The target is the divergent AAA domain protein from Segatella copri.

Target sequence: MDIKKYIGETTEYDKKQEVERRKVKSWLKSVSAFANGTGGCLIFGIADNDTVVGLEDAKGDSEFISQKIKERIDPLPQTLIKIEDIDGKEVLLLHVLAGDDTPYYYIGDGMLETYVRIGNESVVAEATEHK

Starting antibody Fv, with VH and VL each numbered sequentially: VH: QVQLVESGGGVVQPGRSLRLSCAASGFTFSSHAMHWVRQAPGKGLEWVAVIFRNEGIKYYADSVKGRFTISRDNSKNTLYLQMNSLRAEDTAVYYCARQMRLKGVPVPAFDIWGQGTMVTVSS VL: DIQMTQSPSTLSASVGDRVTITCRASQSIYNLLAWYQQKPGKAPKLLIYKASILHSGVPLRFSGSGSGTEFTLTISSLQPDDFATYYCQQGRKYFTFGQGTKVEIK

Co-folded model of the target and the binder:
């Protein structure tokens, strides 16, 4: 499957098989990192080997993602959610635009953490590393 | 003018409950994380709790976890602290504090404080 | 759990003295440190945030430095208005304060 068809040619991205409902940091750190960098896309419903596994409730997942971003990311990043049908299965694309108001913090467990992209990973950074 | 005004302090017996309020004015209350910080007589400052702007994210110091509940009503520009199962060691001046934002970005510092309200827990 | 330790606990000084107060964190807090001044019966006032940035309206004789685990507040020439208690506060994980440093007249 050609992921670039759905997300664009120059977009950084992360693949997730599902929307983690308990370990939300696992994907929210990438929201912070994309907003602090050049933007990117989280793709839910795709396995690491690019197999389309789909989501059982993509609409419910979309609502959950929106709520968690509002709760946990500050300032609020600009995002766009698209649900696509790929091979008869629903896949959710969370586009995160590059932010103008860096740093974009993740709020978790009493911490304000900020993330940046290094290679294909979202890693913790100091607030002073932005702008 | 930016202002925080605490109320609801008083003298209560151990094991009782008390609710503190903090009225905010002069700024966009809903945009800021809000905190309670206390100071026992003759002692230093102790952070108590935070509630973030989205109302769903709250954290507590270990000393009050399970007994105190922070909440906010953004439509009334008011912060609350519900204090249950009060103990003598909860005796303190309680300050309401605003978490700073600089150019729309949160900074983990407190730039506006109320005058404090005294809570005395004694038999 | 990040512990904040200030030194000294009490400091005696004269007007015009250079005063230095140290704050040490039990683990790195990057630059996420604030300094406050408190006078008896009053709420604290923010002096410095992000370790070294002066809050609006704070006199230039105040300065902050440090990162990681060691931080200092310096008053270059102590004024009568500066006799107070000073607190550091970390904001990396929760929001813990140091125990305070009282600056007294010598």
């Amino acid at each position: 499957m050609d992921i670039k068809k759905y997300i664009g040619e120059t977009t950084e991205y992360d693949k997730k098989q599902e929307v983690e409902r308990r370990k939300v940091k696992s994907w929210l750190k990438s929201v912070s990192a994309f907003a602090n960098g050049t933007g990117g896309c989280l793709i839910f419903g795709i396995a690491d080997n690019d197999t389309v596994v789909g989501l059982e409730d993509a609409k419910g997942d979309s609502e959950f993602i929106s709520q968690k971003i509002k709760e946990r990311i500050d300032p609020l990043p600009q995002t766009l959610i698209k649900i696509e049908d790929i091979d008869g299965k629903e896949v959710l694309l969370l586009h995160v635009l590059a932010g103008d108001d860096t740093p974009y913090y993740y709020i978790g467990d009493g911490m304000l953490e900020t993330y940046v992209r290094i290679g294909n990973e979202s890693v913790v950074a100091e607030a002073t590393e932005h702008k | 003018q930016v202002q925080l005004v605490e109320s609801g302090g008083g003298v209560v017996q151990p094991g009782r409950s008390l609710r503190l309020s903090c009225a905010a004015s002069g700024f966009t209350f809903s945009s800021h994380a809000m905190h309670w910080v206390r100071q026992a007589p003759g002692k230093g400052l102790e952070w108590v709790a935070v509630i973030f702007r989205n109302e769903g994210i709250k954290y507590y110091a270990d000393s009050v976890k399970g007994r105190f509940t922070i909440s906010r009503d953004n439509s009334k520009n008011t912060l609350y602290l519900q204090m249950n199962s009060l103990r003598a060691e909860d005796t303190a001046v309680y300050y309401c504090a605003r978490q700073m934002r600089l150019k729309g970005v949160p900074v983990p510092a407190f730039d506006i404080w109320g005058q404090g309200t005294m809570v005395t827990v004694s038999s | 759990d990040i512990q904040m330790t200030q030194s000294p606990s009490t400091l005696s000084a004269s007007v015009g003295d250079r005063v230095t107060i140290t704050c040490r964190a039990s683990q790195s807090i990057y630059n996420l440190l604030a300094w406050y001044q408190q006078k008896p019966g009053k709420a604290p006032k923010l002096l410095i945030y992000k370790a070294s940035i002066l809050h609006s309206g704070v006199p230039l004789r105040f300065s902050g430095s440090g990162s990681g685990t060691e931080f200092t507040l310096t008053i270059s020439s102590l004024q009568p208005d500066d006799f107070a208690t000073y607190y550091c506060q970390q904001g990396r994980k929760y929001f813990t304060f140091g125990q305070g440093t009282k600056v007294e007249i010598k």

All structures here, and all verdicts on whether a change strengthens, weakens or maintains binding, come from computation rather than measurement.

## Mutant 1: VH I57V

The substitution VH I57V, in CDR-H2, is expected to help. The starting antibody cannot be placed reliably on the target, whereas the mutant settles with V57 against target E71 and R72, at the end of a helix. Valine is isoleucine minus one methylene group, so it stays branched and nonpolar while taking up less room. A better fit against the helix is plausible, although there is no dependable earlier structure to compare. This mutant becomes the template, the design on which further substitutions are made.

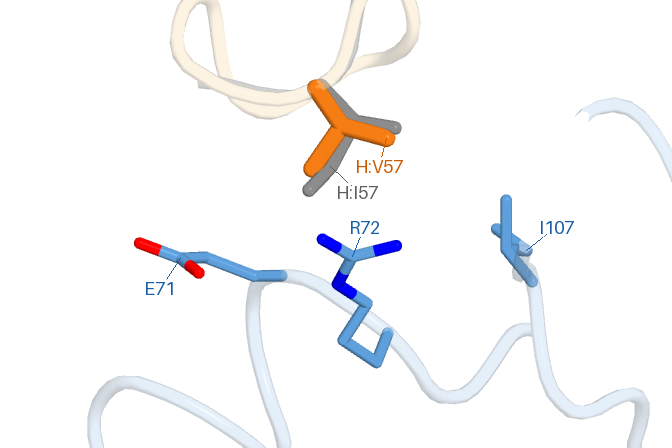
VH I57V near target E71, R72 and I107, with the old side chain in gray, the new one in orange and target residues in blue. These views use one predicted model apiece and draw its polar contacts as dashes; the text goes by what most predictions agree on, which may be fewer bonds.

## Mutant 2: VH N54T

With VH N54T, also in CDR-H2, the modelled interaction gets stronger. Asparagine rests against target E71 and threonine does the same, so the contacts do not explain the gain. Threonine is polar too, but it branches close to the backbone and may restrain the loop in a useful shape. T54 joins V57 in the template.

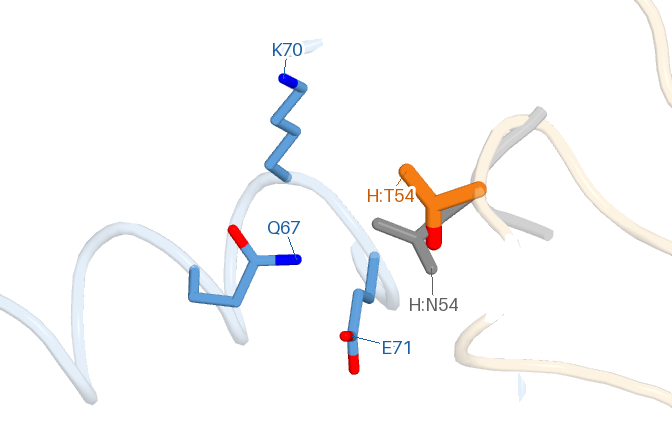
VH N54T beside target Q67, K70 and E71.

## Mutant 3: VH F52V

VH F52V ranks far lower than the template. The phenylalanine in CDR-H2 lies against I107, a nonpolar residue on a target strand, and with valine in its place there is no longer a trustworthy binding mode. Valine is hydrophobic as well, but it lacks the reach and broad face of an aromatic ring, and probably cannot cover I107 from this position. The template keeps F52.

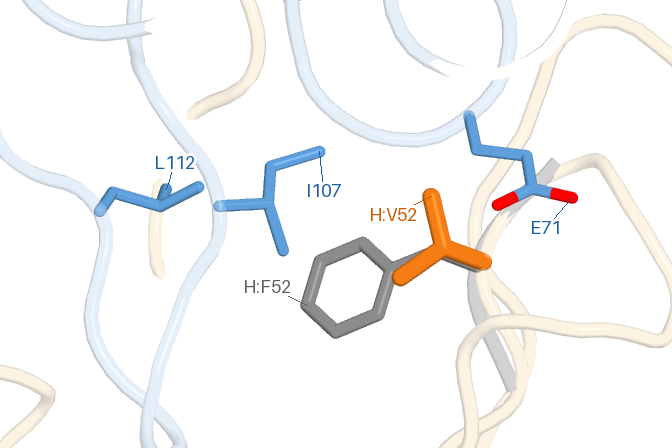
VH F52V, with the mutant laid onto the earlier design's pose, near target E71, I107 and L112.

## Mutant 4: VH R101K and VH K103L

For the CDR-H3 pair VH R101K and VH K103L, the predicted effect is strongly negative. In the template, VH R101 forms a salt bridge with target D74, while VH K103 only grazes target D101. The mutant's position on the target is uncertain. One substitution keeps a positive charge but changes its reach and shape, and the other removes a positive charge near an acidic residue. Either or both could be responsible, and this mutant cannot separate them. Neither is carried forward.

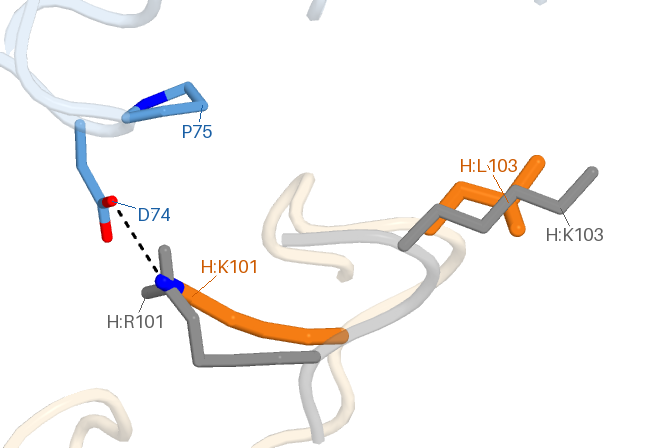
VH R101K and VH K103L, shown with target D74 and P75.

## Mutant 5: VH P106R and VL Y94K

Combining VH P106R in CDR-H3 with VL Y94K in CDR-L3 is expected to hurt badly. VH P106 normally nestles against target D74 and Y105. VL Y94 leans on target G110, in the turn between two strands, and the two share a hydrogen bond between their backbones. After the change, no convincing complex emerges.

Both substitutions replace a ring with a long, flexible, charged side chain. Lysine could in principle make the same backbone bond, but it may not hold the loop in place to do so, and losing proline may loosen CDR-H3. The blame cannot be divided, and the template stays as it is.

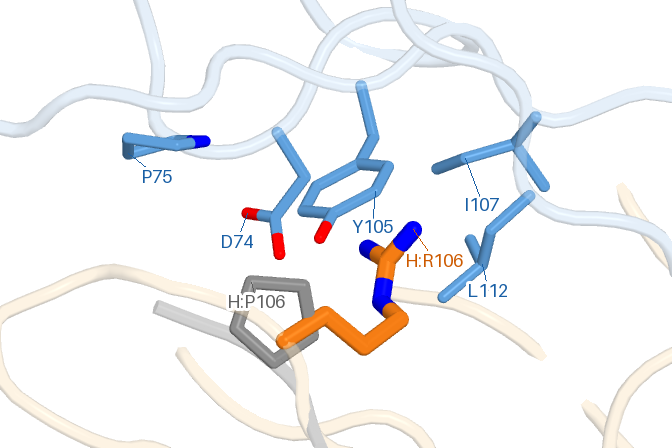
VH P106R among target D74, P75, Y105, I107 and L112.

## Mutant 6: VH F52G and VL R92M

The modelled interaction gets weaker with VH F52G and VL R92M. In the template, VH F52 covers target I107, and VL R92 in CDR-L3 brushes target G110, M111 and L112. The mutant adopts a different pose, in which VH G52 only skims target G119 and N120, and VL M92 makes faint contact with target N36, V116 and R117.

These new neighbors reflect a relocated antibody, so they say little about what suits the original site. Removing the ring may undo the contact with I107, as valine seems to, but the loss of the VL charge could matter too. Both substitutions are dropped.

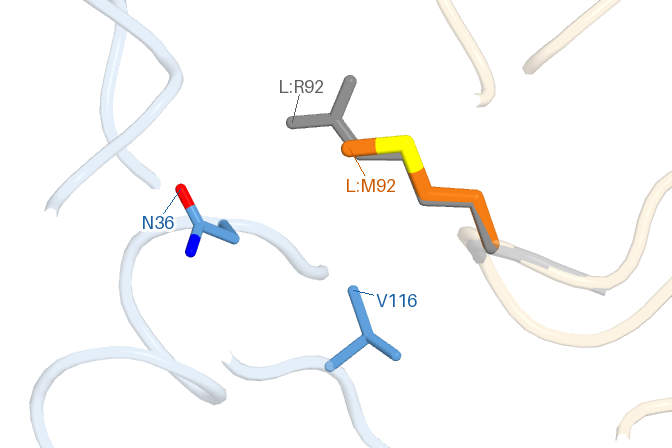
VL R92M near target N36 and V116, with the old binder laid onto the new pose.

## Mutant 7: VL R92A

On its own, VL R92A ranks far below the template. The arginine has only glancing contact with target G110, M111 and L112, yet with alanine the antibody has no well-defined place on the target. Such light contacts do not account for so large a loss. Arginine may contribute through attraction to nearby acidic residues, or by supporting the shape of CDR-L3. A residue that looks marginal in a structure is not necessarily dispensable, and R92 stays.

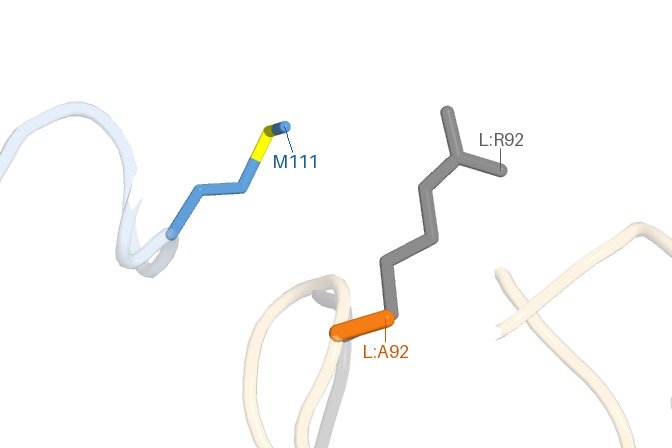
VL R92A next to target M111.

## Mutant 8: VH R53Y

The predicted effect of VH R53Y, in CDR-H2, is sharply negative. This arginine hydrogen-bonds to the backbone of target K70 and I73, and it lies along target D74 while forming a salt bridge with it. With tyrosine, the docking becomes unreliable.

The end of a helix exposes backbone carbonyls, and here an aspartate follows close behind. Arginine's positively charged guanidinium group can donate hydrogen bonds to such a cluster in several directions. Tyrosine offers a neutral hydroxyl on a rigid ring, which is probably a poor substitute. R53 is retained.

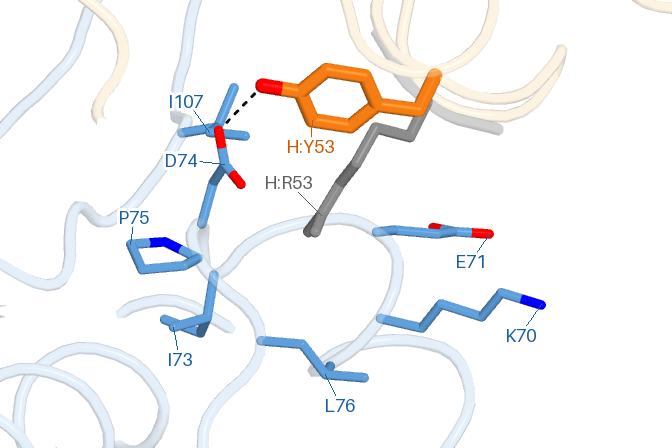
VH R53Y, shown with target K70, E71, I73, D74, P75, L76 and I107.

## Mutant 9: VH R101Y

VH R101Y is expected to hurt a great deal. Tyrosine cannot reproduce the arginine's salt bridge with target D74, and the mutant yields no dependable complex. The cause could be the missing positive charge beside the aspartate, the bulk of a ring within CDR-H3, or both. The template is unchanged.

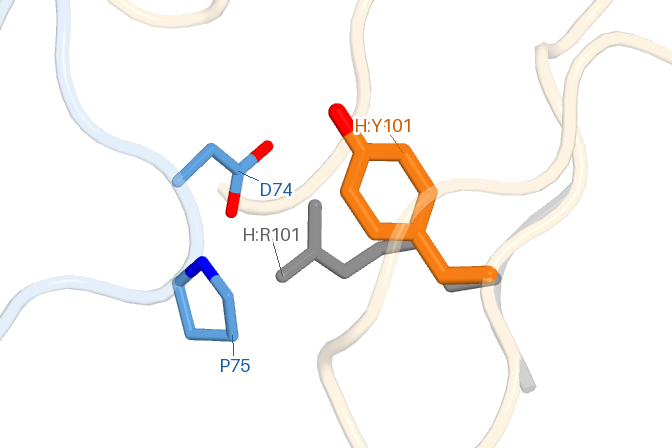
VH R101Y near target D74 and P75, with the mutant laid onto the earlier design's pose.

## Mutant 10: VH G104S and VH P106G

Together, VH G104S and VH P106G make the modelled interaction much weaker. In CDR-H3, position 104 goes from light contact with target D74 and P75 to equally light contact with target T102 and P103. Position 106 gives up proline's close fit against target D74 and Y105, and the glycine merely grazes target P103, Y105, T114 and E126.

The pose shifts, and CDR-H2 moves with it. VH R53 loses its hydrogen bond to the target K70 backbone, VH V57 leaves target R72, and VH Y59 leaves target G108. New contacts of VH F52 with target D74, VH R53 with target P75 and VH V57 with target I107 evidently do not compensate. Glycine and proline are the extremes of backbone freedom, so the pair may reshape the loop, though neither substitution can be singled out. Neither is kept.

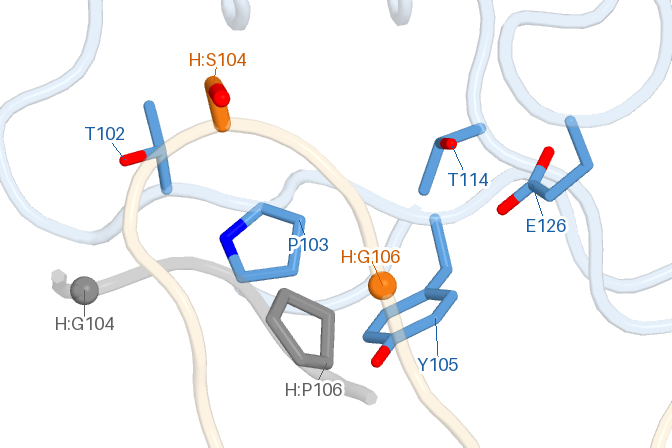
VH P106G and VH G104S near target T102, P103, Y105, T114 and E126, with the old binder laid onto the new pose.

## Mutant 11: VH V105S and VL Y30R

The mutant carrying VH V105S and VL Y30R ranks higher. In CDR-H3, valine sits against target D101 and P103, whereas serine forms a hydrogen bond with the target P103 backbone. In CDR-L1, arginine preserves tyrosine's contact with target E126 and adds a salt bridge to it. Elsewhere, VH Y59 loses contact with target G108.

Both changes make chemical sense, since a small hydroxyl suits exposed loop backbone and a positive charge suits a glutamate. This mutant alone cannot show which matters. Both enter the template.

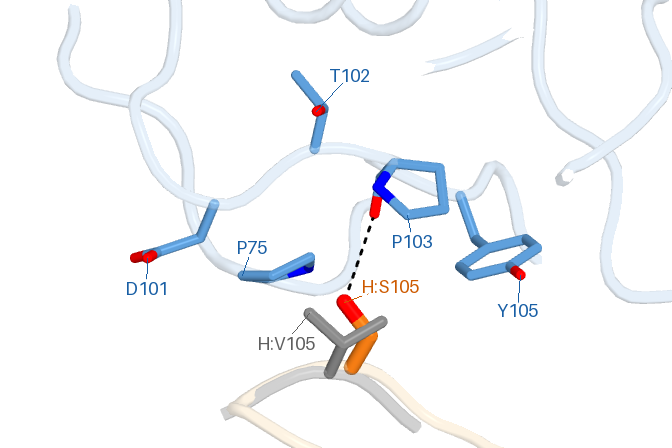
VH V105S beside target P75, D101, T102, P103 and Y105.

## Mutant 12: VL R30Y

The reversal VL R30Y leaves the modelled interaction about the same. Tyrosine still rests against target E126, but the salt bridge is gone. That bridge therefore seems to add little over what tyrosine offers, perhaps because water competes for both charges. Since VH S105 is still present, the comparison points to VH V105S as the main source of the previous gain. The template keeps VL R30.

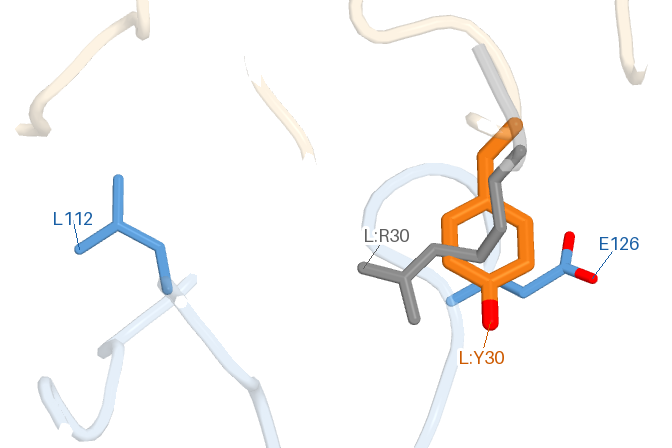
VL R30Y near target L112 and E126.

## Mutant 13: VH V57R

With VH V57R, the predicted effect is heavily negative. Valine fits against target E71 and R72, while the arginine mutant cannot be positioned with any certainty. Pairing with E71 might look attractive, but the much longer side chain also brings a positive charge close to R72. Since valine outranks both isoleucine and arginine, limited space is the simplest inference, with repulsion possibly adding to arginine's cost. V57 remains.

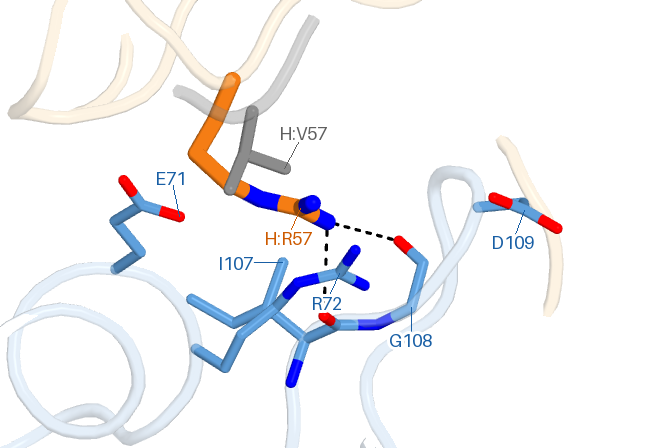
VH V57R among target E71, R72, I107, G108 and D109.

## Mutant 14: VH Q99Y

VH Q99Y, near the base of CDR-H3, ranks lower. Glutamine only just reaches target L112, and tyrosine makes fuller contact with it. An aromatic ring against leucine is normally favorable, so the contacts do not explain the loss. The ring may crowd neighboring antibody residues, or glutamine may help organize the loop. The template retains Q99.

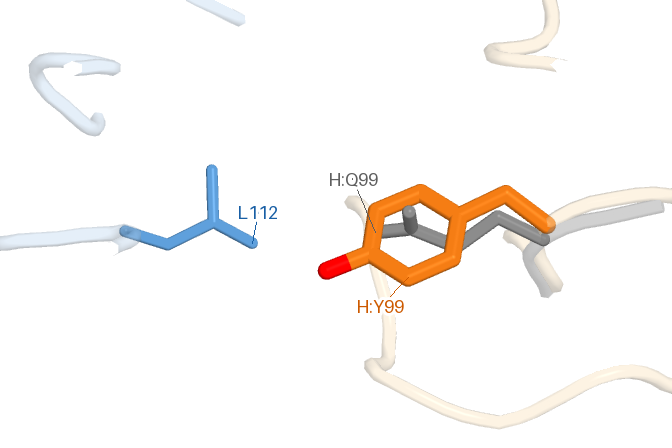
VH Q99Y next to target L112.

## Mutant 15: VH R101K

Made alone, VH R101K is expected to help. Lysine gives up the salt bridge with target D74 and only brushes that residue, while across the interface VL R92 gains a salt bridge with target E113. A slimmer side chain may let the antibody settle a little differently while keeping a positive charge near D74, which tyrosine could not do.

The same substitution ranks far lower when paired with VH K103L in mutant 4. That casts suspicion on K103L, although the template has changed since then and the comparison is imperfect. K101 is carried forward.

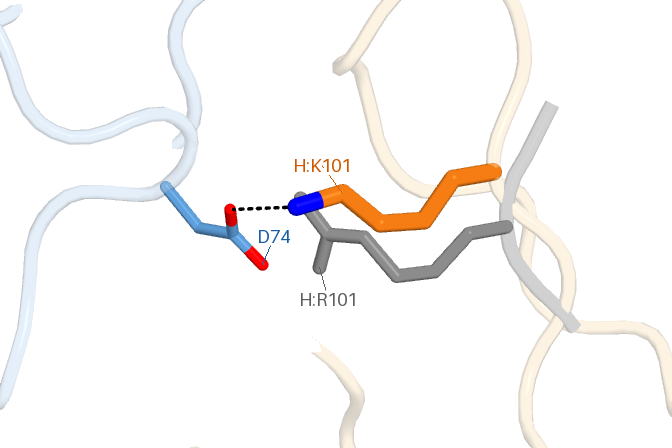
VH R101K beside target D74.

## The resulting design

Mutant 15 is the best design overall. It carries VH N54T, I57V, R101K and V105S together with VL Y30R, ranks far higher than the starting antibody, and has a confidently predicted interface.

Final sequence: VH: QVQLVESGGGVVQPGRSLRLSCAASGFTFSSHAMHWVRQAPGKGLEWVAVIFRTEGVKYYADSVKGRFTISRDNSKNTLYLQMNSLRAEDTAVYYCARQMKLKGSPVPAFDIWGQGTMVTVSS VL: DIQMTQSPSTLSASVGDRVTITCRASQSIRNLLAWYQQKPGKAPKLLIYKASILHSGVPLRFSGSGSGTEFTLTISSLQPDDFATYYCQQGRKYFTFGQGTKVEIK

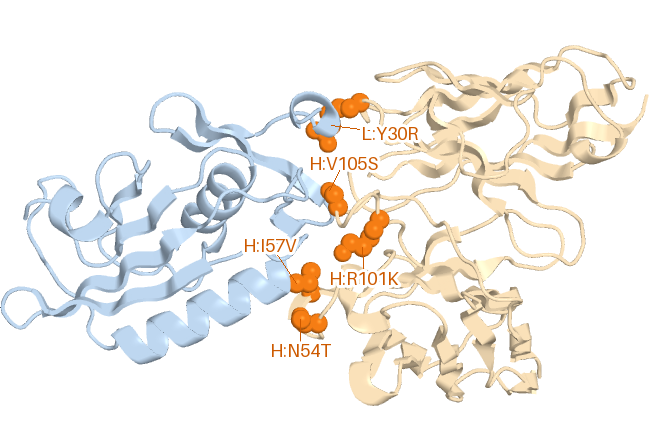
The whole final complex, with the target in pale blue, the binder in pale orange and the side chains that differ from the start as orange spheres.

## What the target favors

Around the target's helix end and the following loop, from K70 to P75, the predictions favor arginine at VH 53, which engages both the backbone and D74. They favor compact residues alongside it: threonine at VH 54, which rests on target K70 in the final model, and valine at VH 57 against target E71 and R72. At VH 101, a positive charge near target D74 appears more useful than a direct salt bridge, with lysine preferred in the final setting.

On the target's strands and turn from I107 to E113, the predictions favor phenylalanine at VH 52 over I107 and arginine at VL 92 opposite E113. VH Y59 hydrogen-bonds to target R72 and the D109 backbone, VL K93 lies against target M111, and VL Y94 bonds to the target G110 backbone, though none of these three is tested alone.

In CDR-H3, serine is favored at VH 105, where it bonds to the target P103 backbone. Proline at VH 106, against target D74, Y105 and L112, looks worth keeping, although it is only ever changed as part of a pair. Opposite target E126, VL 30 accepts arginine or tyrosine about equally.

The predictions argue against shrinking VH 52 or VL 92, lengthening VH 57, and putting tyrosine at VH 53, 99 or 101. They also suggest caution with VH K103 and with the glycine and proline that probably shape CDR-H3.